Redesigning an antibody Fv against HslJ

The site on heat shock protein HslJ from Taibaiella poses a mixed chemical problem. Its glycine-rich strands offer backbone but few side chains to grip, while the surrounding loops present both oily methionines and positively charged lysine and arginine. All structures and binding effects described here are computed predictions, not measurements.

Target: MRYLLVLSLFALASCSATRQTGKSADTAAKASLKGTVWTLSRIPGTEMEKTRKPVTILLSDTSARYGGYGGCNGYGGDYVLNGDSLKLGEVLATMMACKPGSHTENNFFKALRETNMYQISGDKLLLKNGNTTLAELTRSKKD

Starting Fv: VH: QVQLQQSGAELVKPGASVKLSCKASGYFAEIFTMYWVKQRPGQGLEWIGEIDPYDGDTNFNEKFKSKATLTVDKSSSTAYMQLSSLTSEDSAVYYCTRESQPFYWGQGTLVTVSA VL: DIQMTQSPASLSVSVGETVTITCRASENIDGKLAWYQQKQGKSPQLLVYAATNLVDGVPSRFSGSGSGTQYSLKINSLQSEDFGSYYCQHATEDSMTFGGGTKLEIK

Predicted structure:
Amino acid sequence: MRYLLVLSLFALASCSATRQTGKSADTAAKASLKGTVWTLSRIPGTEMEKTRKPVTILLSDTSARYGGYGGCNGYGGDYVLNGDSLKLGEVLATMMACKPGSHTENNFFKALRETNMYQISGDKLLLKNGNTTLAELTRSKKD
Amino acid sequence: QVQLQQSGAELVKPGASVKLSCKASGYFAEIFTMYWVKQRPGQGLEWIGEIDPYDGDTNFNEKFKSKATLTVDKSSSTAYMQLSSLTSEDSAVYYCTRESQPFYWGQGTLVTVSA
Amino acid sequence: DIQMTQSPASLSVSVGETVTITCRASENIDGKLAWYQQKQGKSPQLLVYAATNLVDGVPSRFSGSGSGTQYSLKINSLQSEDFGSYYCQHATEDSMTFGGGTKLEIK
């Protein structure tokens, strides 16, 4: 009995049960900024009305272009990416009439125009201006 | 840039069905809504409906709700429109067009319904 | 649904003339209007979006104007390549509506 407990303490604690360091969910689950469809979760300081479909952004991994659904209109533009520095430039959108009282598209486009940095943690994307979070997005459940 | 390639002309009999295709190429194909438009010879443009390739959600002009079925194959970036119970009134050019900047139109598919 | 009334239905004009096509919406559409050109046997091509914005590559002889319920497309100094049909369009999240069209023919 004591031999097995002593061996279990040295072997089990060291080798298998405590070796989650190489299997962290953050490392395995981290999404790439480009080539991923991101769904808007929150714009700090605002309330989001229900939109017809999820508000999204995709940064192309084959060109310096981005686009998505803004809450009413489709939109796109050109991006510049250098390390953690991200600029989304001028947001160009179609001009469909939106539902009266909707605000999310305008707030989201403002966040895109003001973005100068990003941060990814697992399946979350933060669009930022300096240390200020402008928008929070989650990797879209595509499949 | 986004290009839309439509399937070829169809000659079909009354009462049959036909399935038209519209293949998107380029980036963003999976996130922009696809619209379908009908144009009878010498007539104007008439919206049939739309499909979101992201979730397959559809919206129809009421006139076409029982006539047209819209689907999408995400893996090939191809949208489909099936027209059922064809009559001579369905003889037209059918266009697909995509909600993108700028708007792109397919080249059109001629459907001729002839006994 | 919003109705789009386009006039005239057809127009016979000569090269070099100035043409104005109008589109009236059944209610205020706040400038959410597009203009399309369709040449014989071709798909429609976008000319103007948001009532006044000219698409890149469209000749400057085309211009859009209007607000509220009244909109116009103007073609200055008509060229031979400008003949064809013109459509206004308004879209919402739930619908897409075209005007009846204007056929522009050589006099």

Numbering runs sequentially along each chain, without an antibody scheme. Binder residues carry VH or VL, and bare residue names belong to the target.

Round 1. VH F32Y + VH S100G + VL K32Y. In the starting design, VH F32 rests on G68, VH S100 grazes T94 and VL K32 lies against A97. Predicted affinity increases, and this variant becomes the current lead. VH Y32 keeps G68 and adds a hydrogen bond to the Y75 backbone, while VL Y32 covers M96 as well as A97. VH G100 makes only light contact, and VH E99 loses its bond to the G74 backbone. A hydroxyl facing bare backbone and a ring beside methionine are both plausible gains, though neither is isolated.

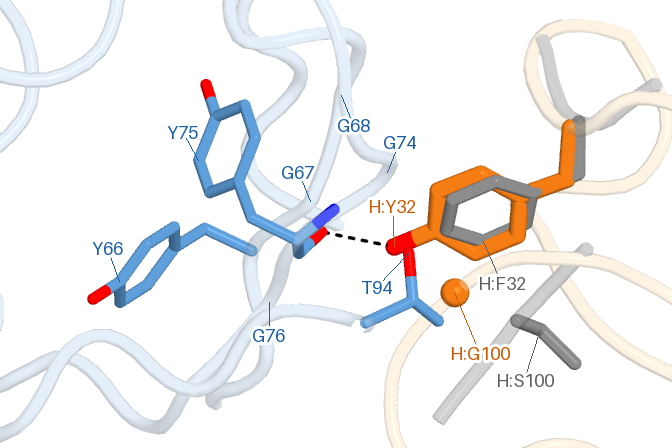
VH F32Y + VH S100G near G68, G74, Y75 and T94, with old side chains gray, new ones orange and target residues blue. The close-ups each come from a single predicted structure, whose polar contacts are dashed; some don't hold up in repeat predictions, and the text doesn't count them.

Round 2. VH Y27K + VL T92Y. VH Y27 lies across L58, S60 and D61, hydrogen bonding to D61, and VL T92 brushes M96 and A97. The pair is predicted to impair binding and is dropped. VH K27 touches only S63. VL Y92 reaches K99, but neighboring VL E93 leaves C72 and K99, so the new contacts may not repay those displaced.

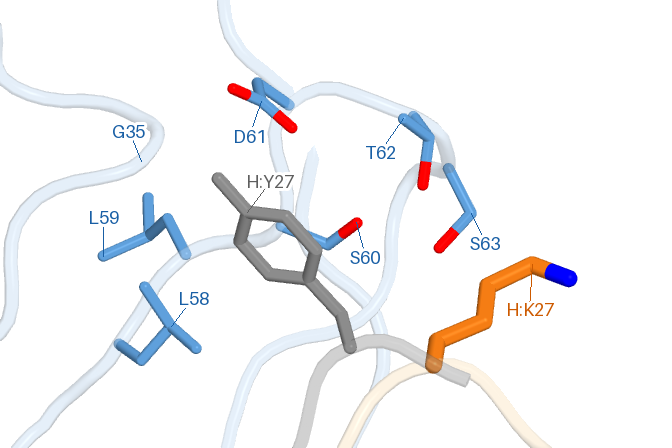
VH Y27K beside L58, S60, D61 and S63.

Round 3. VH E30Q + VH Y32L + VH T33W. VH E30 forms a salt bridge with K142, VH Y32 engages G68 and the Y75 backbone, and VH T33 hydrogen bonds to K53. This is a poorer predicted binder than the current lead. VH W33 presses against R52, K53 and Y69, but the pose shifts and those polar bonds vanish, along with the salt bridge from VH D52 to K53. Bulk seems a poor substitute for polar partners here.

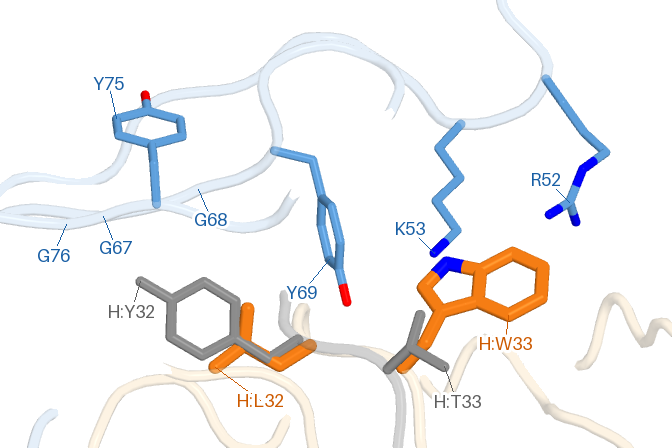
VH Y32L + VH T33W with R52, K53, G68, Y69 and Y75.

Round 4. VH F28H + VH I31M. VH F28 spans L58, R65, Y66 and G67, while VH I31 meets L58 and G68. The variant is predicted to bind more weakly, so the current lead stands. VH M31 adds T56, but VH H28 touches just V37 and L58. Leaving the strand from R65 to G67 is a possible cost.

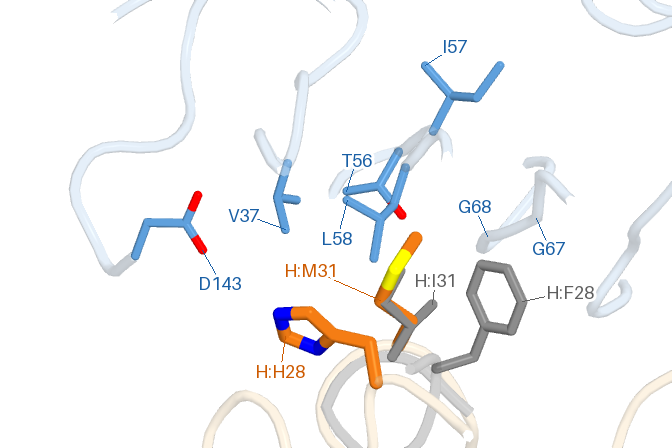
VH F28H + VH I31M among V37, T56, L58, G67 and G68.

Round 5. VH Y27H + VH Y32A + VL Y49I. The VH tyrosines bond to D61 and the Y75 backbone, respectively, and framework residue VL Y49 leans on M95. Predicted affinity decreases, and the swaps are discarded. VH H27 finds a hydrogen bond to S60 and VL I49 retains M95, but VH A32 has no lasting contact. Removing the ring over G68 is the likeliest liability.

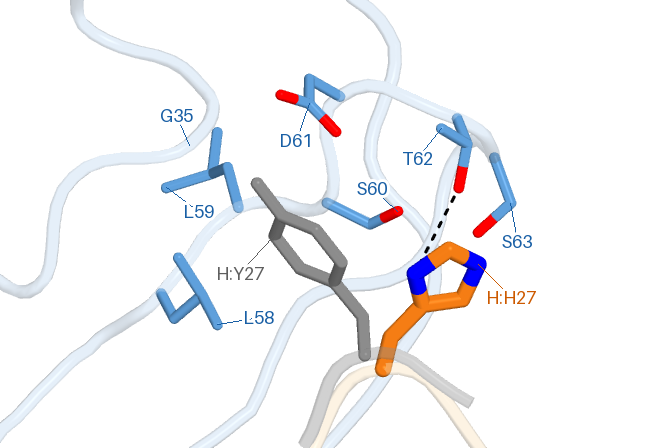
VH Y27H next to L58, S60 and D61.

Round 6. VH F28K + VH F103N + VL T92E. VH F28 covers the patch around L58 and Y66, VH F103 in CDR-H3 sits on T94, and VL T92 skims M96 and A97. By the model, this variant is far less likely to bind, and it is set aside. No reliable pose emerges, so its contacts cannot be read. Trading both phenylalanines for polar residues may remove too much nonpolar surface.

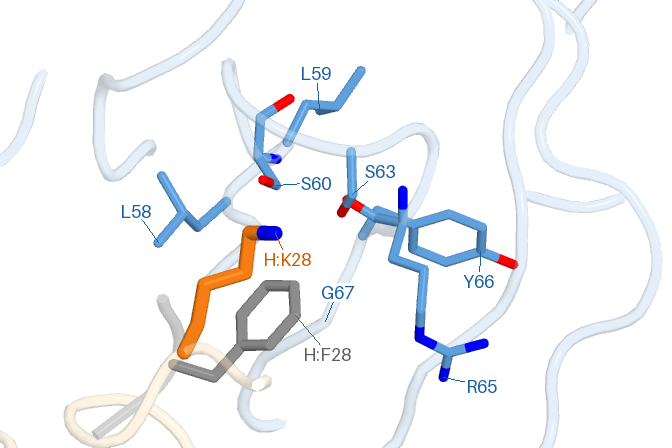
VH F28K laid onto the earlier design's pose, near L58, R65, Y66 and G67.

Round 7. VH F28L + VH Y32F + VH E50L. VH F28 reaches from L58 to R65, VH Y32 bonds to the Y75 backbone, and VH E50 only just meets R52. The result is a poorer predicted binder and is not kept. VH L28 misses R65, VH L50 remains marginal, and VH I31 comes off L58 and G68. VH F32 still rests on G68 but lacks the Y75 bond, consistent with a useful role for the hydroxyl.

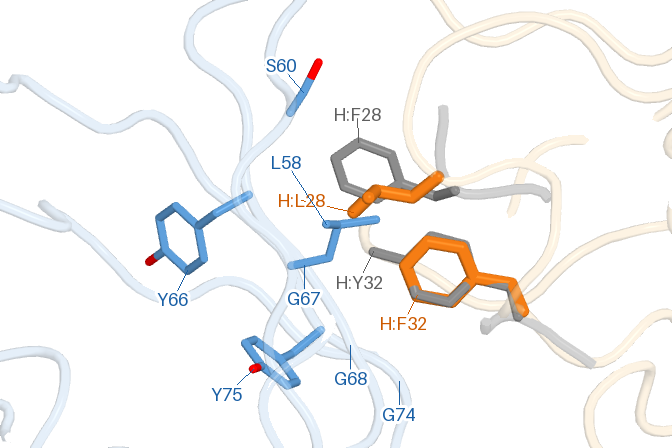
VH F28L + VH Y32F with L58, Y66, G68 and Y75.

Round 8. VH I31V + VH Y32W + VL Y32I. VH I31 touches L58 and G68, VH Y32 engages G68 and Y75, and VL Y32 covers M96 and A97. Together the swaps are predicted to impair binding, leaving the current lead in place. Yet VH W32 bonds to the backbones of G68 and Y75, VH V31 meets V37 and G68, and VL I32 retains M96 and A97. These contacts do not explain the decline.

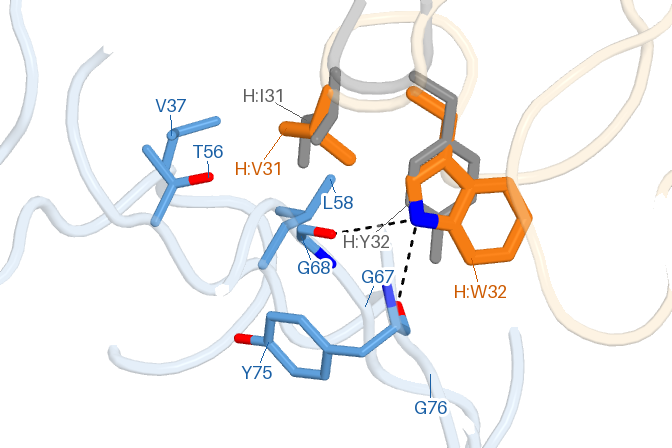
VH I31V + VH Y32W near V37, L58, G68 and Y75.

Round 9. VH F28I + VH Y32I + VL A91V. The VH rings lie along the strand from R65 to G68, while VL A91 touches M96 and pairs backbone to backbone with A97. Predicted affinity decreases, and nothing carries forward. VL V91 preserves its contacts, but the pose shifts, VH I28 holds only G67, and VH I32 scarcely reaches G68 and Y75. Branched side chains may fit this flat surface poorly.

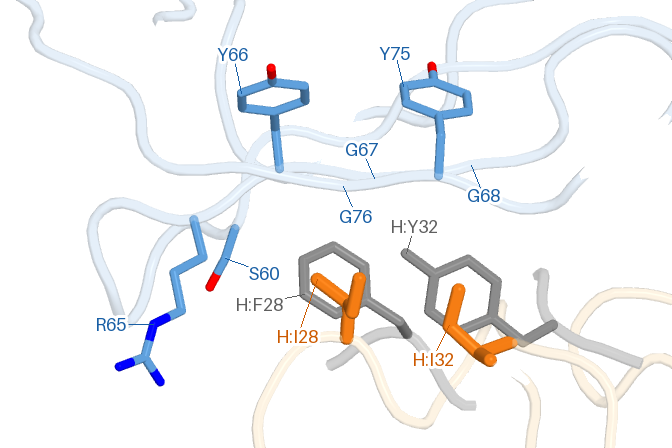
VH F28I + VH Y32I along R65, Y66, G67, G68 and Y75.

Round 10. VH D55F + VL T92D. VH D55 in CDR-H2 has no stable target contact, and VL T92 in CDR-L3 lightly touches M96 and A97. This design is predicted to bind far more tightly and becomes the current lead. VH F55 settles on P54 and T56, VL D92 rests against A97, and VH Y54 moves from P54 to V37 and S140. Newly buried surface probably helps, and the aspartate may suit a loop that carries K99, but their shares cannot be separated.

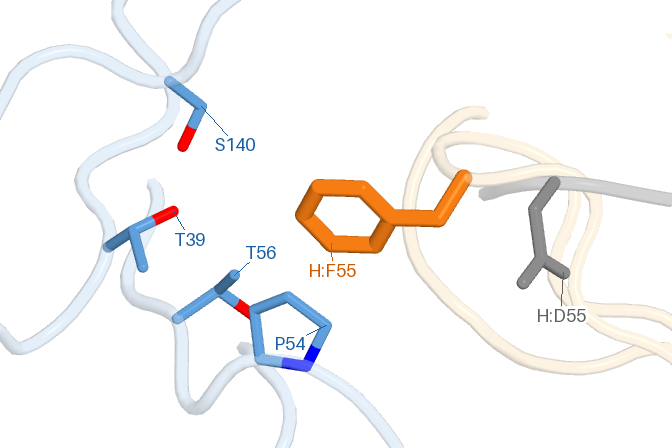
VH D55F beside T39, P54, T56 and S140.

Round 11. VH F28N + VH I31V + VH Q101T. VH F28 now contacts L58, R65 and Y66, VH I31 meets L58 and G67, and VH Q101 grazes L92, A93 and T94. Predicted affinity decreases sharply, and the variant is dropped. VH V31 adds G68 and VH T101 sits on T94, but VH N28 retains only L58 and VH Y32 comes off G68. Losing ring packing without gaining hydrogen bonds could account for the fall.

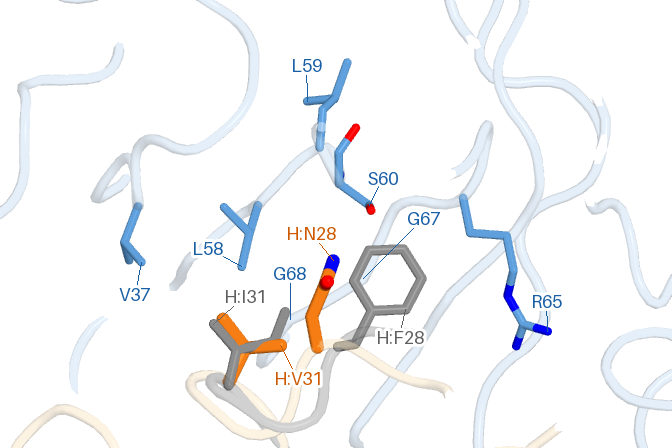
VH F28N + VH I31V near L58, R65, G67 and G68, with the old binder laid onto the new pose.

Round 12. VH I31V + VH Q101T. Again the isoleucine starts on L58 and G67, and the glutamine at the edge of L92 to T94. The model makes this variant less likely to bind than the current lead, which stays. VH V31 touches V37, L58 and G68, and VH T101 touches L92 and A93, offering no obvious cause. The milder decline than in round 11 suggests that VH F28N adds a penalty in this background.

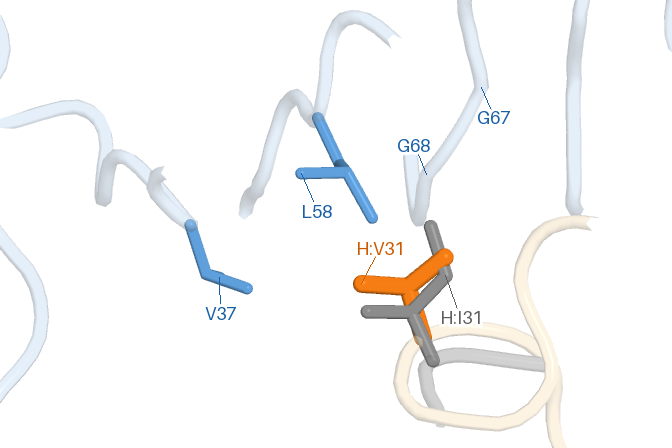
VH I31V among V37, L58, G67 and G68.

Round 13. VH F55Y + VH F103L. VH F55 lies on P54 and T56, and VH F103 on T94. The variant is predicted to bind more weakly and is set aside. VH Y55 keeps only P54, VH L103 makes no persistent contact, and VL Y32 loses a contact with M95. Even these conservative swaps appear to loosen the packing.

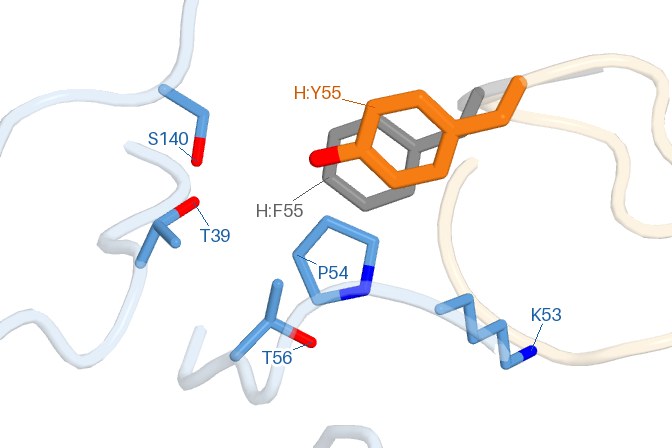
VH F55Y next to K53, P54 and T56.

Round 14. VH F28N + VH Q101T + VH P102E. VH F28 covers L58, R65 and Y66, VH Q101 skims L92 to T94, and VH P102 has no regular partner. This is a better predicted binder and takes over as the current lead. VH N28 now hydrogen bonds to the backbones of L58 and G67, VH T101 meets G76 and L92, and VH E102 brushes T94. VH Y27 gains a bond to R65, and VH E99 exchanges its G74 bond for a salt bridge with K53. Unlike round 11, this design keeps VH I31 and replaces the proline, and either difference may let the loops settle so that the asparagine finds backbone partners.

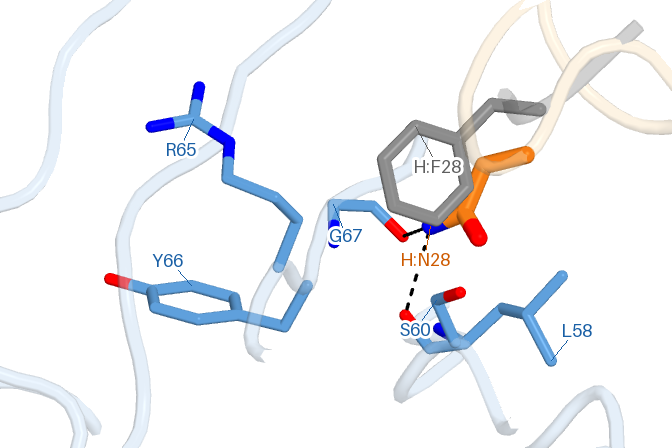
VH F28N with L58, R65, Y66 and G67.

Round 15. VH Y54N + VH G100P. VH Y54 rests on V37, S140 and K142, and VH G100 shares a backbone hydrogen bond with Y75. The swaps are predicted to impair binding severely and are not kept. Both new residues make only glancing contact, and the salt bridges from VH E99 to K53 and VL D94 to K99 disappear. Proline restricts the backbone and lacks an amide hydrogen, which may explain the lost Y75 bond, although the missing ring could matter too.

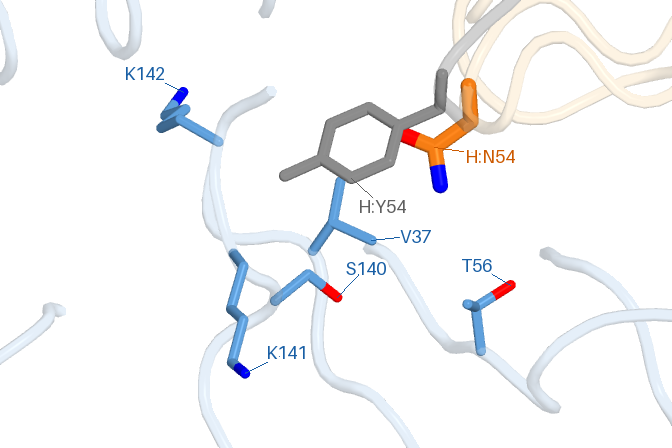
VH Y54N near V37, T56, S140 and K142.

The best design overall comes from round 14 and is a far better predicted binder than the start. It carries VH F28N + VH F32Y + VH D55F + VH S100G + VH Q101T + VH P102E + VL K32Y + VL T92D.

Final Fv: VH: QVQLQQSGAELVKPGASVKLSCKASGYNAEIYTMYWVKQRPGQGLEWIGEIDPYFGDTNFNEKFKSKATLTVDKSSSTAYMQLSSLTSEDSAVYYCTREGTEFYWGQGTLVTVSA VL: DIQMTQSPASLSVSVGETVTITCRASENIDGYLAWYQQKQGKSPQLLVYAATNLVDGVPSRFSGSGSGTQYSLKINSLQSEDFGSYYCQHADEDSMTFGGGTKLEIK

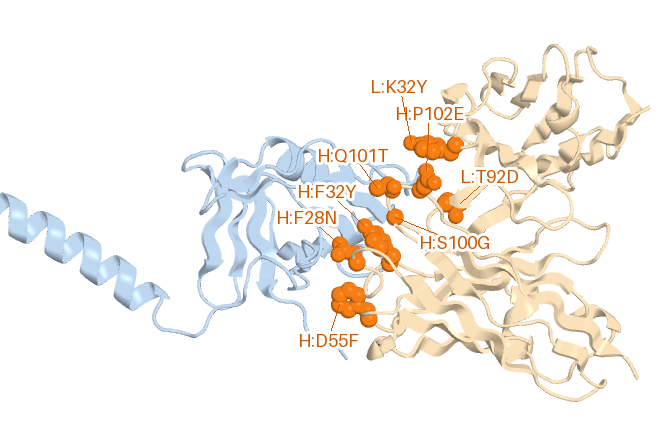
The whole final complex, with the target pale blue, the binder pale orange and side chains that differ from the start as orange spheres.

Against the glycine-rich strands, the predictions favor hydrogen bonds to backbone: tyrosine at VH 32 for G68 and Y75, and glycine at VH 100 for Y75. VH 28 suits phenylalanine, or asparagine when it can bond to L58 and G67, as seen alongside VH I31, VH T101 and VH E102. Around the strands, they favor aromatic cover, with VH Y27 on R65, VH Y54 on V37 and S140, VH F55 on P54 and T56, VH F103 on T94 and M96, and VL Y32 on M95 to A97.

In the favored model, acids meet the basic loops: VH E50 and VH D57 pair with R52, VH D52 and VH E99 with K53, and VL D94 with K99, while VL A91 and VL E93 hold the A97 backbone. Because the swaps come in groups, individual warnings are tentative, but the predictions discourage aliphatic residues at VH 28 and VH 32, replacing VH I31, bulk at VH 33, proline at VH 100, and removing the rings at VH 54 and VH 103.